Interviewer: The target is an HPt domain-containing protein from a Planctomycetota bacterium: MTPLASGHPSEELRMNWSPETLAKPDTSTLEEIFDLKDEGDKEVLRELYQQLLEDGPLHVGELVHAMQKGELDEVDRISHRLKSSFGNLGFVAASALCNEIMRSARAGELDEAEEFVQHLEEAGEALVRGIATFLTTL

The starting binder is a nanobody, numbered sequentially along its chain: EVQLVESGGGLVQAGESLRLSCAASGSSGDFFLMGWYRQPPGKQREGVAAITDDGSKFYAESVKGRFAISKANAKNTVYLQMNSLRPEDTAVYYCKVLHDRKLYWGQGTQVTVSS

A model of the two together, with the target as the first chain:
């Protein structure tokens, strides 16, 4: 993962947080957490992915709203939740982006936090498709 | 490092109830997934019930309507209420917790249901 530099964003920075990158599940990370050959683990994983599909867009919407209002405590809280959901379900890049949102919100870096939130918002449809596609393989 | 302690197992008659508890220590809480698995005699371990950090609950088909999972976040404890127990529910029950991308298992508690 490449840390973001200060100053004006470049095409290189946008590609680090591209919707395609954010929406790609890391199968090796999932296999460290879940036994994908075990039907019980697969059933739990299917349900967790379904819940992320249902609740994820709502949480991202709440995050965007909190960011627009400058409610940094709420930005921190929601991004922490999303970081956990994405990370435990193998969306490592999306989790890392949520971590950057948390970090910048805690530091009071409003412009930086807003930029990270925008990247997550822009990836919303790709994330839904990536989660739904992976769910069909379980 | 998270440590899990299960309790509440025992010997009961068919139709009776038990409540299992799993207390987690060694962490601040915020567990992504807490759940119960069981290993019947001579069989592979199987999933029973799970609860997520936002409170969503999942059950194996064989226990739906009879078992209820819940948690007390302030105590870092997950519970399994087991009603209308049957001899086929006899197993060692294990708590499983997913926290910060790591899995933790309890040592297990025996549940025996006699007919």

Where does it sit?

Designer: On a mostly helical face, where the target's hydrophobic Ile33, Val44 and Leu48 lie among acidic Asp41 and Glu47 and polar Gln51, Ser84, Ser85 and Asn88. All three CDRs and part of the framework reach it. Every structure and outcome here is computed, and none comes from measuring binding.

Interviewer: What about Asp30 to Asn with Phe58 to Tyr?

Designer: Asp30 in CDR1 grazes the target's His80, and Phe58 in CDR2 rests on its Glu47. The pair is predicted to impair binding. No reliable pose emerges, so neither swap can be singled out.

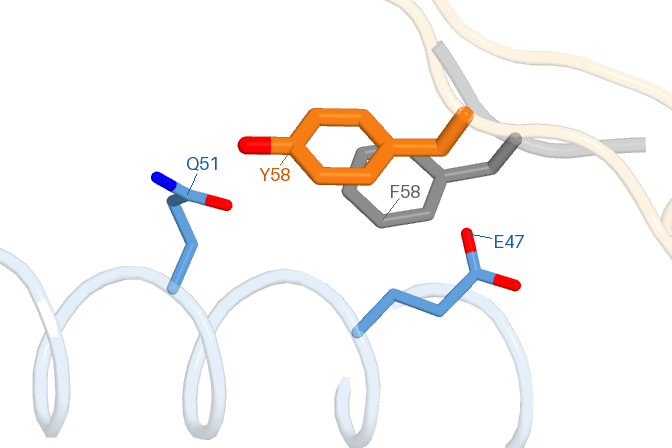
Phe58 to Tyr near the target's Glu47 and Gln51, with the old side chain gray, the new one orange and target residues blue. In every panel, a dashed line is a polar contact in that particular model; the text follows the consensus of the predictions, so the two can differ.

Interviewer: And Phe58 to Lys alone?

Designer: This trades the ring on the target's Glu47 for a positive charge. It scores level with the parent sequence, the best design so far. Lysine only brushes the target's Gln51 and Glu54, which suggests the ring is dispensable.

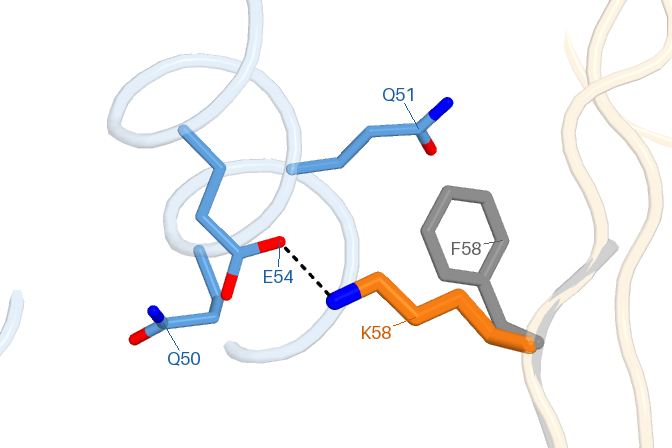
Phe58 to Lys with the target's Gln50, Gln51 and Glu54, the old binder overlaid on the new pose.

Interviewer: Ser28 to Gly with Ser56 to Leu?

Designer: Ser28 in CDR1 has no lasting contact, while Ser56 in CDR2 hydrogen-bonds to the target's Gln51. Predicted binding is essentially unchanged. Gly28 stays clear and Leu56 just grazes Gln51, so that bond probably contributes little.

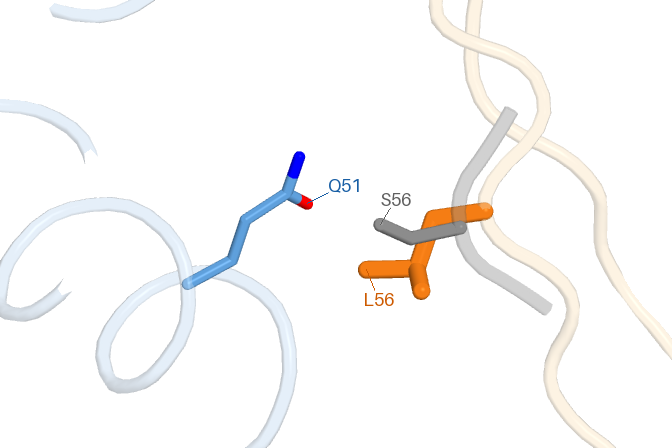
Ser56 to Leu beside the target's Gln51.

Interviewer: How about Phe32 to Leu with Thr52 to Pro?

Designer: Phe32 in CDR1 lies against the target's Ser84, Ser85, Asn88 and Leu89, and Thr52 in CDR2 against its Leu48. The modelled interface deteriorates, leaving no dependable pose. Losing the ring or constraining the backbone with proline could each be responsible.

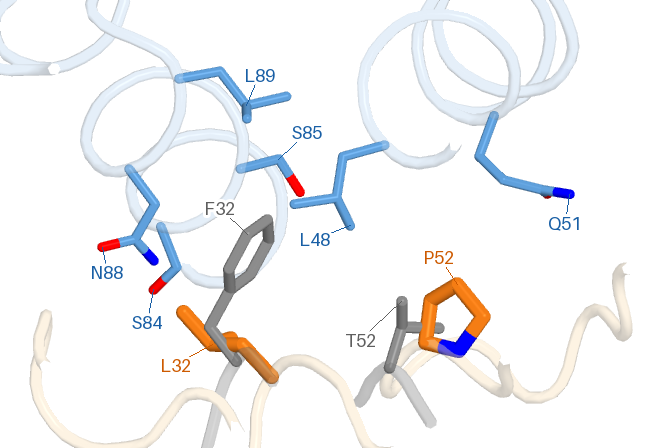
Phe32 to Leu and Thr52 to Pro with the target's Leu48, Gln51, Ser84, Ser85, Asn88 and Leu89.

Interviewer: Suppose Phe32 to Leu comes with Asp30 to Glu instead.

Designer: That alters the same ring and lengthens the acid near the target's His80. The variant scores below the parent sequence, again with an uncertain pose. The shared leucine is the suspect, though it is not yet isolated.

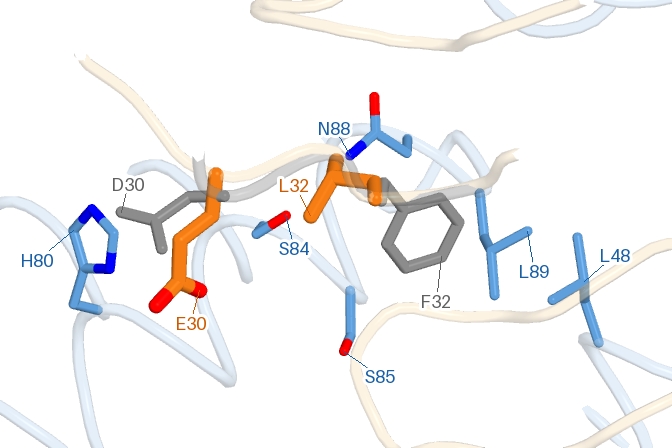
Phe32 to Leu and Asp30 to Glu overlaid on the earlier pose, with the target's His80, Ser84, Ser85 and Asn88.

Interviewer: What does Leu103 to Ile do?

Designer: Leu103 in CDR3 sits against the target's Ile33. The modelled interface holds steady. Isoleucine keeps that contact, as seems reasonable for a hydrophobic residue of equal size.

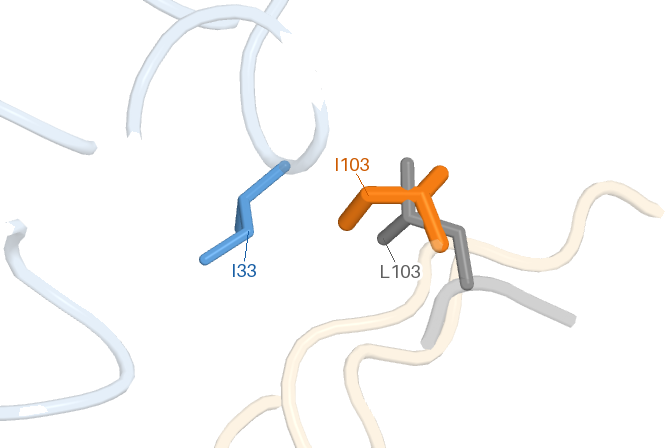
Leu103 to Ile beside the target's Ile33.

Interviewer: And Phe32 to Leu by itself?

Designer: Only the ring over the target's Ser84, Ser85, Asn88 and Leu89 changes. The variant is predicted to bind more weakly and has no convincing pose. This swap alone is therefore enough, probably because leucine cannot cover the patch as a broad, flat ring does.

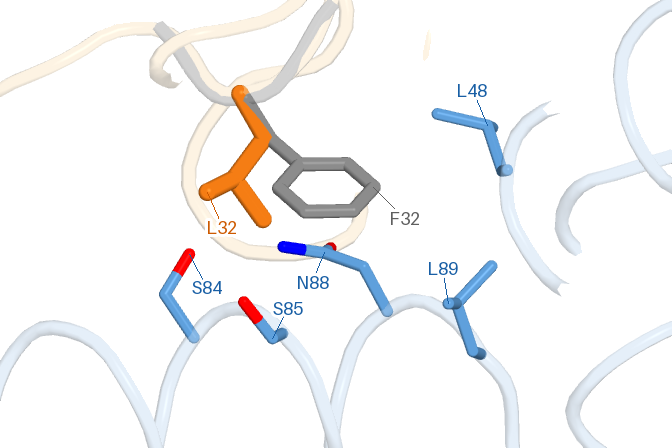
Phe32 to Leu overlaid on the earlier pose, with the target's Leu48, Ser84, Ser85, Asn88 and Leu89.

Interviewer: What about Leu103 to Ala?

Designer: This trims the side chain on the target's Ile33 to a methyl group. It is predicted to improve binding and joins the parent sequence. Alanine still reaches Ile33. The binder's Leu33 gains the target's Leu48, and framework Tyr37 gains its Gly40 and Val44, though the binder's Leu98 leaves Asn88. Less bulk may let the nanobody settle more snugly.

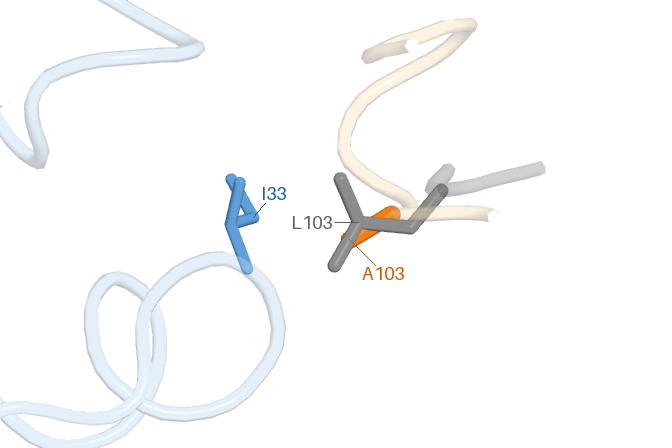
Leu103 to Ala beside the target's Ile33.

Interviewer: From there, Ser28 to Gly with Arg101 to Ala?

Designer: Ser28 remains off the interface. Arg101 in CDR3 now lies along the target's Ile33 and Gly87 and hydrogen-bonds to its Ser95. The modelled interface deteriorates. Ala101 merely skims Ile33 and Asn88, so lost contact there is a plausible cause, but the glycine may contribute.

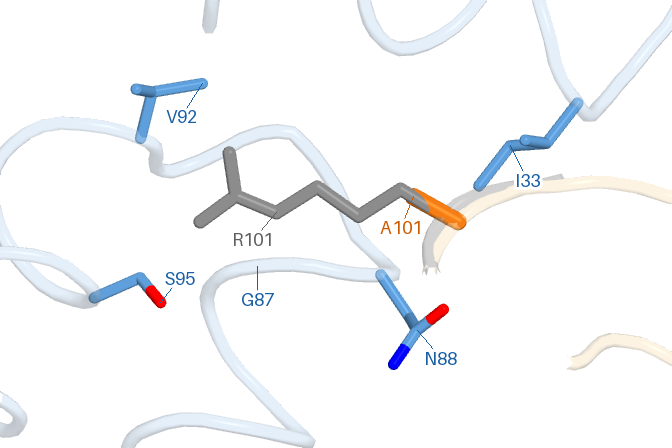
Arg101 to Ala with the target's Ile33, Gly87, Asn88, Val92 and Ser95.

Interviewer: Phe32 to Met with Leu33 to Val?

Designer: Both CDR1 residues touch the target's Leu48, and Phe32 also covers its Ser84, Ser85 and Asn88. This variant scores far below the parent sequence. Val33 keeps Leu48, but Met32 meets only Asn88 and Leu89, and the binder's Phe58 loses Leu48. That fits a need for the ring, although valine may share the blame.

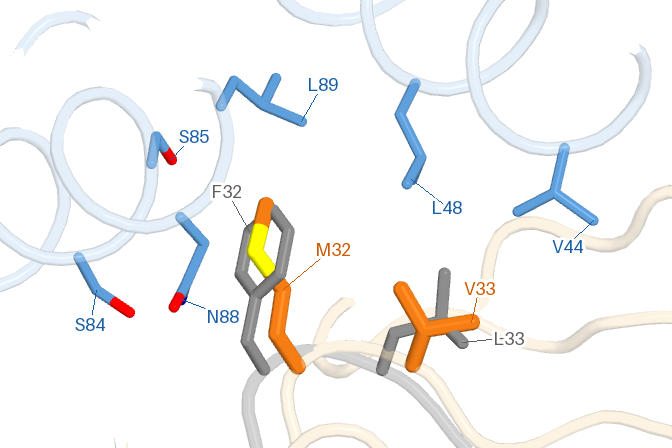
Phe32 to Met and Leu33 to Val with the target's Val44, Leu48, Ser84, Ser85, Asn88 and Leu89.

Interviewer: How does Thr52 to Asn fare?

Designer: Thr52 now lightly touches the target's Leu48 and Gln51. Predicted binding stays about the same. Asparagine hydrogen-bonds to Gln51, but the binder's Asp54 comes close to the target's Asp55, and their repulsion may cancel the gain.

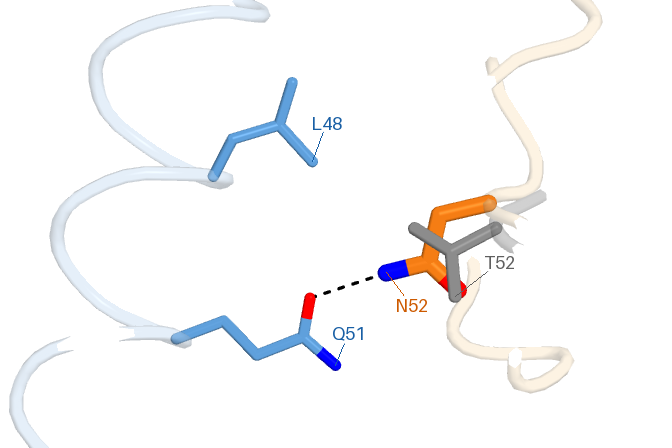
Thr52 to Asn near the target's Leu48 and Gln51.

Interviewer: Phe32 to Ala with Arg101 to Ile?

Designer: These replace the ring spanning the target's Leu48 to Asn88 and the arginine on its Ile33, Gly87 and Ser95. Together they are predicted to impair binding. Ala32 hardly reaches Asn88, and Ile101 grazes the target's Thr29, Glu32 and Ile33. The binder's Leu33 and Phe58 lose Leu48, while Thr52 gains it. Thinner packing probably matters, with neither swap isolated.

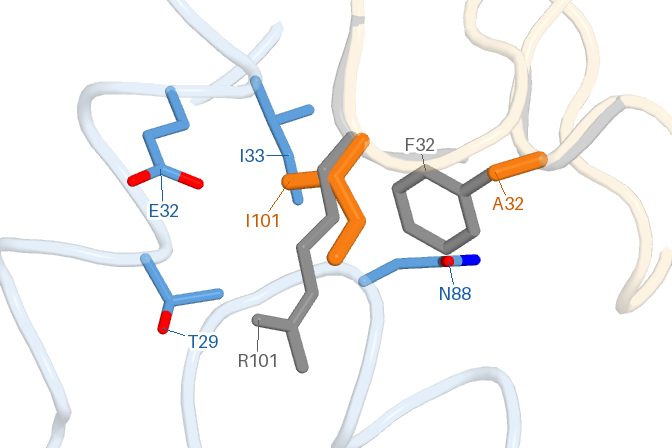
Arg101 to Ile and Phe32 to Ala with the target's Thr29, Glu32, Ile33 and Asn88, the old binder overlaid on the new pose.

Interviewer: What about Ser56 to Leu with Arg101 to Gly?

Designer: Those side chains hydrogen-bond to the target's Gln51 and Ser95, respectively. The variant scores about even with the parent sequence. The pose shifts: Leu56 meets the target's Glu47, the Gly101 backbone bonds to its Asn88, and the binder's Asp100 forms a salt bridge with its Lys83. The binder's Leu33 and Phe58 move onto Val44 as Tyr37 leaves it. New contacts apparently balance the losses.

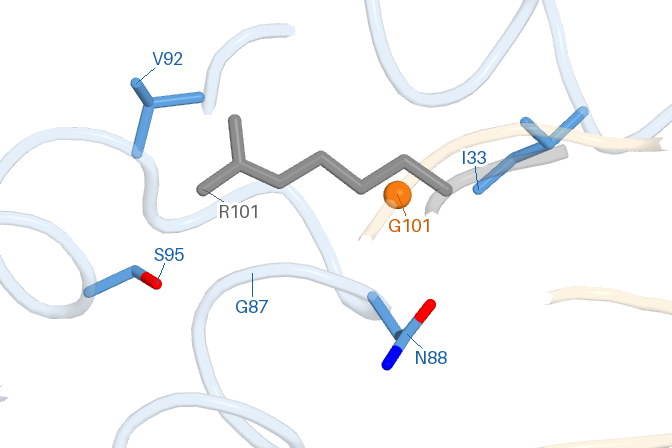
Arg101 to Gly with the target's Ile33, Gly87, Asn88, Val92 and Ser95.

Interviewer: And Arg101 to Leu alone?

Designer: That removes the charge from the residue touching the target's Ile33, Gly87 and Ser95. The modelled interface is neither better nor worse. Leucine rests on Ile33, Gly87 and Asn88, suggesting that packing can stand in for the charge and hydrogen bond.

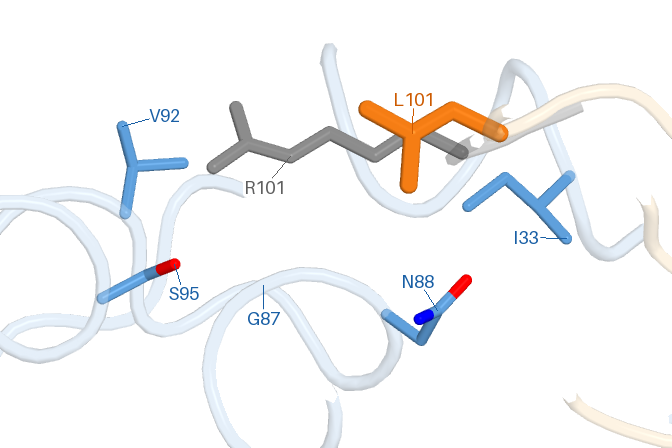
Arg101 to Leu with the target's Ile33, Gly87, Asn88, Val92 and Ser95.

Interviewer: Thr52 to Pro with Leu98 to Asp?

Designer: Thr52 skims the target's Leu48 and Gln51, while Leu98 in CDR3 nestles against its Ile33 and Phe34. The variant is predicted to bind more weakly. Pro52 meets Leu48, Asp98 keeps only Ile33, and the binder's Leu33 picks up Phe34 as Phe32 loses Ser85. A charge against hydrophobic residues is probably costly, but proline could also hurt.

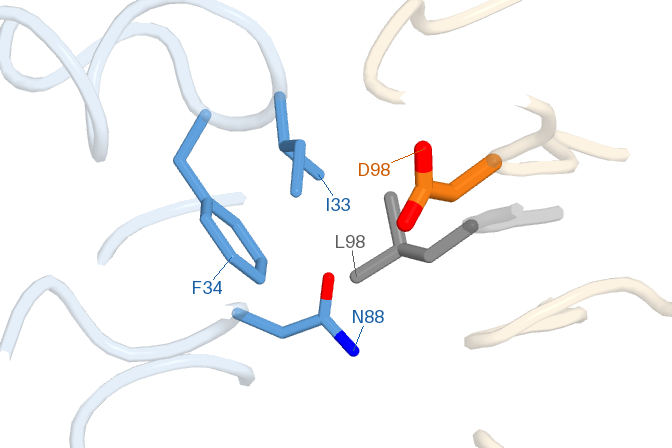
Leu98 to Asp with the target's Ile33, Phe34 and Asn88.

Interviewer: Phe31 to Ile with Phe58 to Val?

Designer: Phe31 in CDR1 has no consistent contact, and Phe58 now covers the target's Glu47, Leu48 and Gln51. The modelled interface improves, and both swaps enter the parent sequence. Ile31 stays clear, Val58 keeps Glu47 and Leu48, and the backbone of the binder's Lys57 bonds to Gln51, though Phe32 loses Ser85. Valine may let that backbone approach, but the credit belongs to the pair.

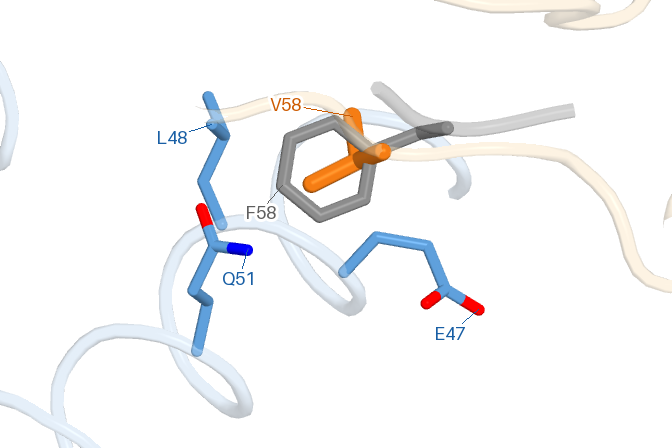
Phe58 to Val with the target's Glu47, Leu48 and Gln51.

Interviewer: What does Thr52 to Asn do in this setting?

Designer: Here Thr52 only brushes the target's Leu48. The variant scores far below the parent sequence. Asparagine grazes Gln51 without its earlier hydrogen bond, and the binder's Phe32 gains the target's Ser84. These small changes don't explain so large a drop, but the swap's effect evidently depends on the surrounding sequence.

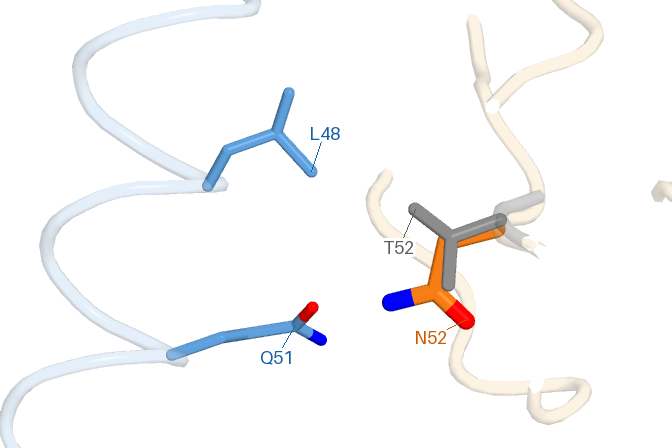
Thr52 to Asn with the target's Leu48 and Gln51.

Interviewer: Which design is best overall?

Designer: The one carrying Phe31 to Ile, Phe58 to Val and Leu103 to Ala. It scores far above the start, with a moderately confident modelled interface: EVQLVESGGGLVQAGESLRLSCAASGSSGDIFLMGWYRQPPGKQREGVAAITDDGSKVYAESVKGRFAISKANAKNTVYLQMNSLRPEDTAVYYCKVLHDRKAYWGQGTQVTVSS

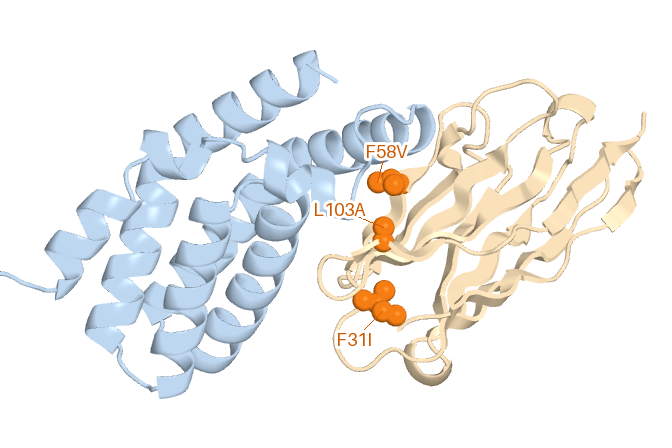
The final complex, with the target pale blue, the binder pale orange and side chains that differ from the start as orange spheres.

Interviewer: So what does this target want from a binder?

Designer: The predictions favor phenylalanine at binder position 32, against the target's Asn88, and hydrophobic contact with its Ile33 and Phe34, supplied by Leu98 and a small Ala103. They favor compact Val58 on the target's Glu47 and Leu48, at least alongside Ile31, with the Lys57 backbone bonding to Gln51.

Polar contacts complete the model, though no swap tests them. The binder's Tyr37 and Lys96 engage the target's Asp41, Arg45 pairs with its Asp38, Asp54 pairs with its Arg81, and Asp53 bonds to its Ser84. Binder position 101 tolerates leucine in place of arginine.

The predictions argue against replacing Phe32, and against asparagine at 52 once Ile31 and Val58 are present. Proline at 52 and an acid at 98 also look unfavorable, although each appears only with another swap.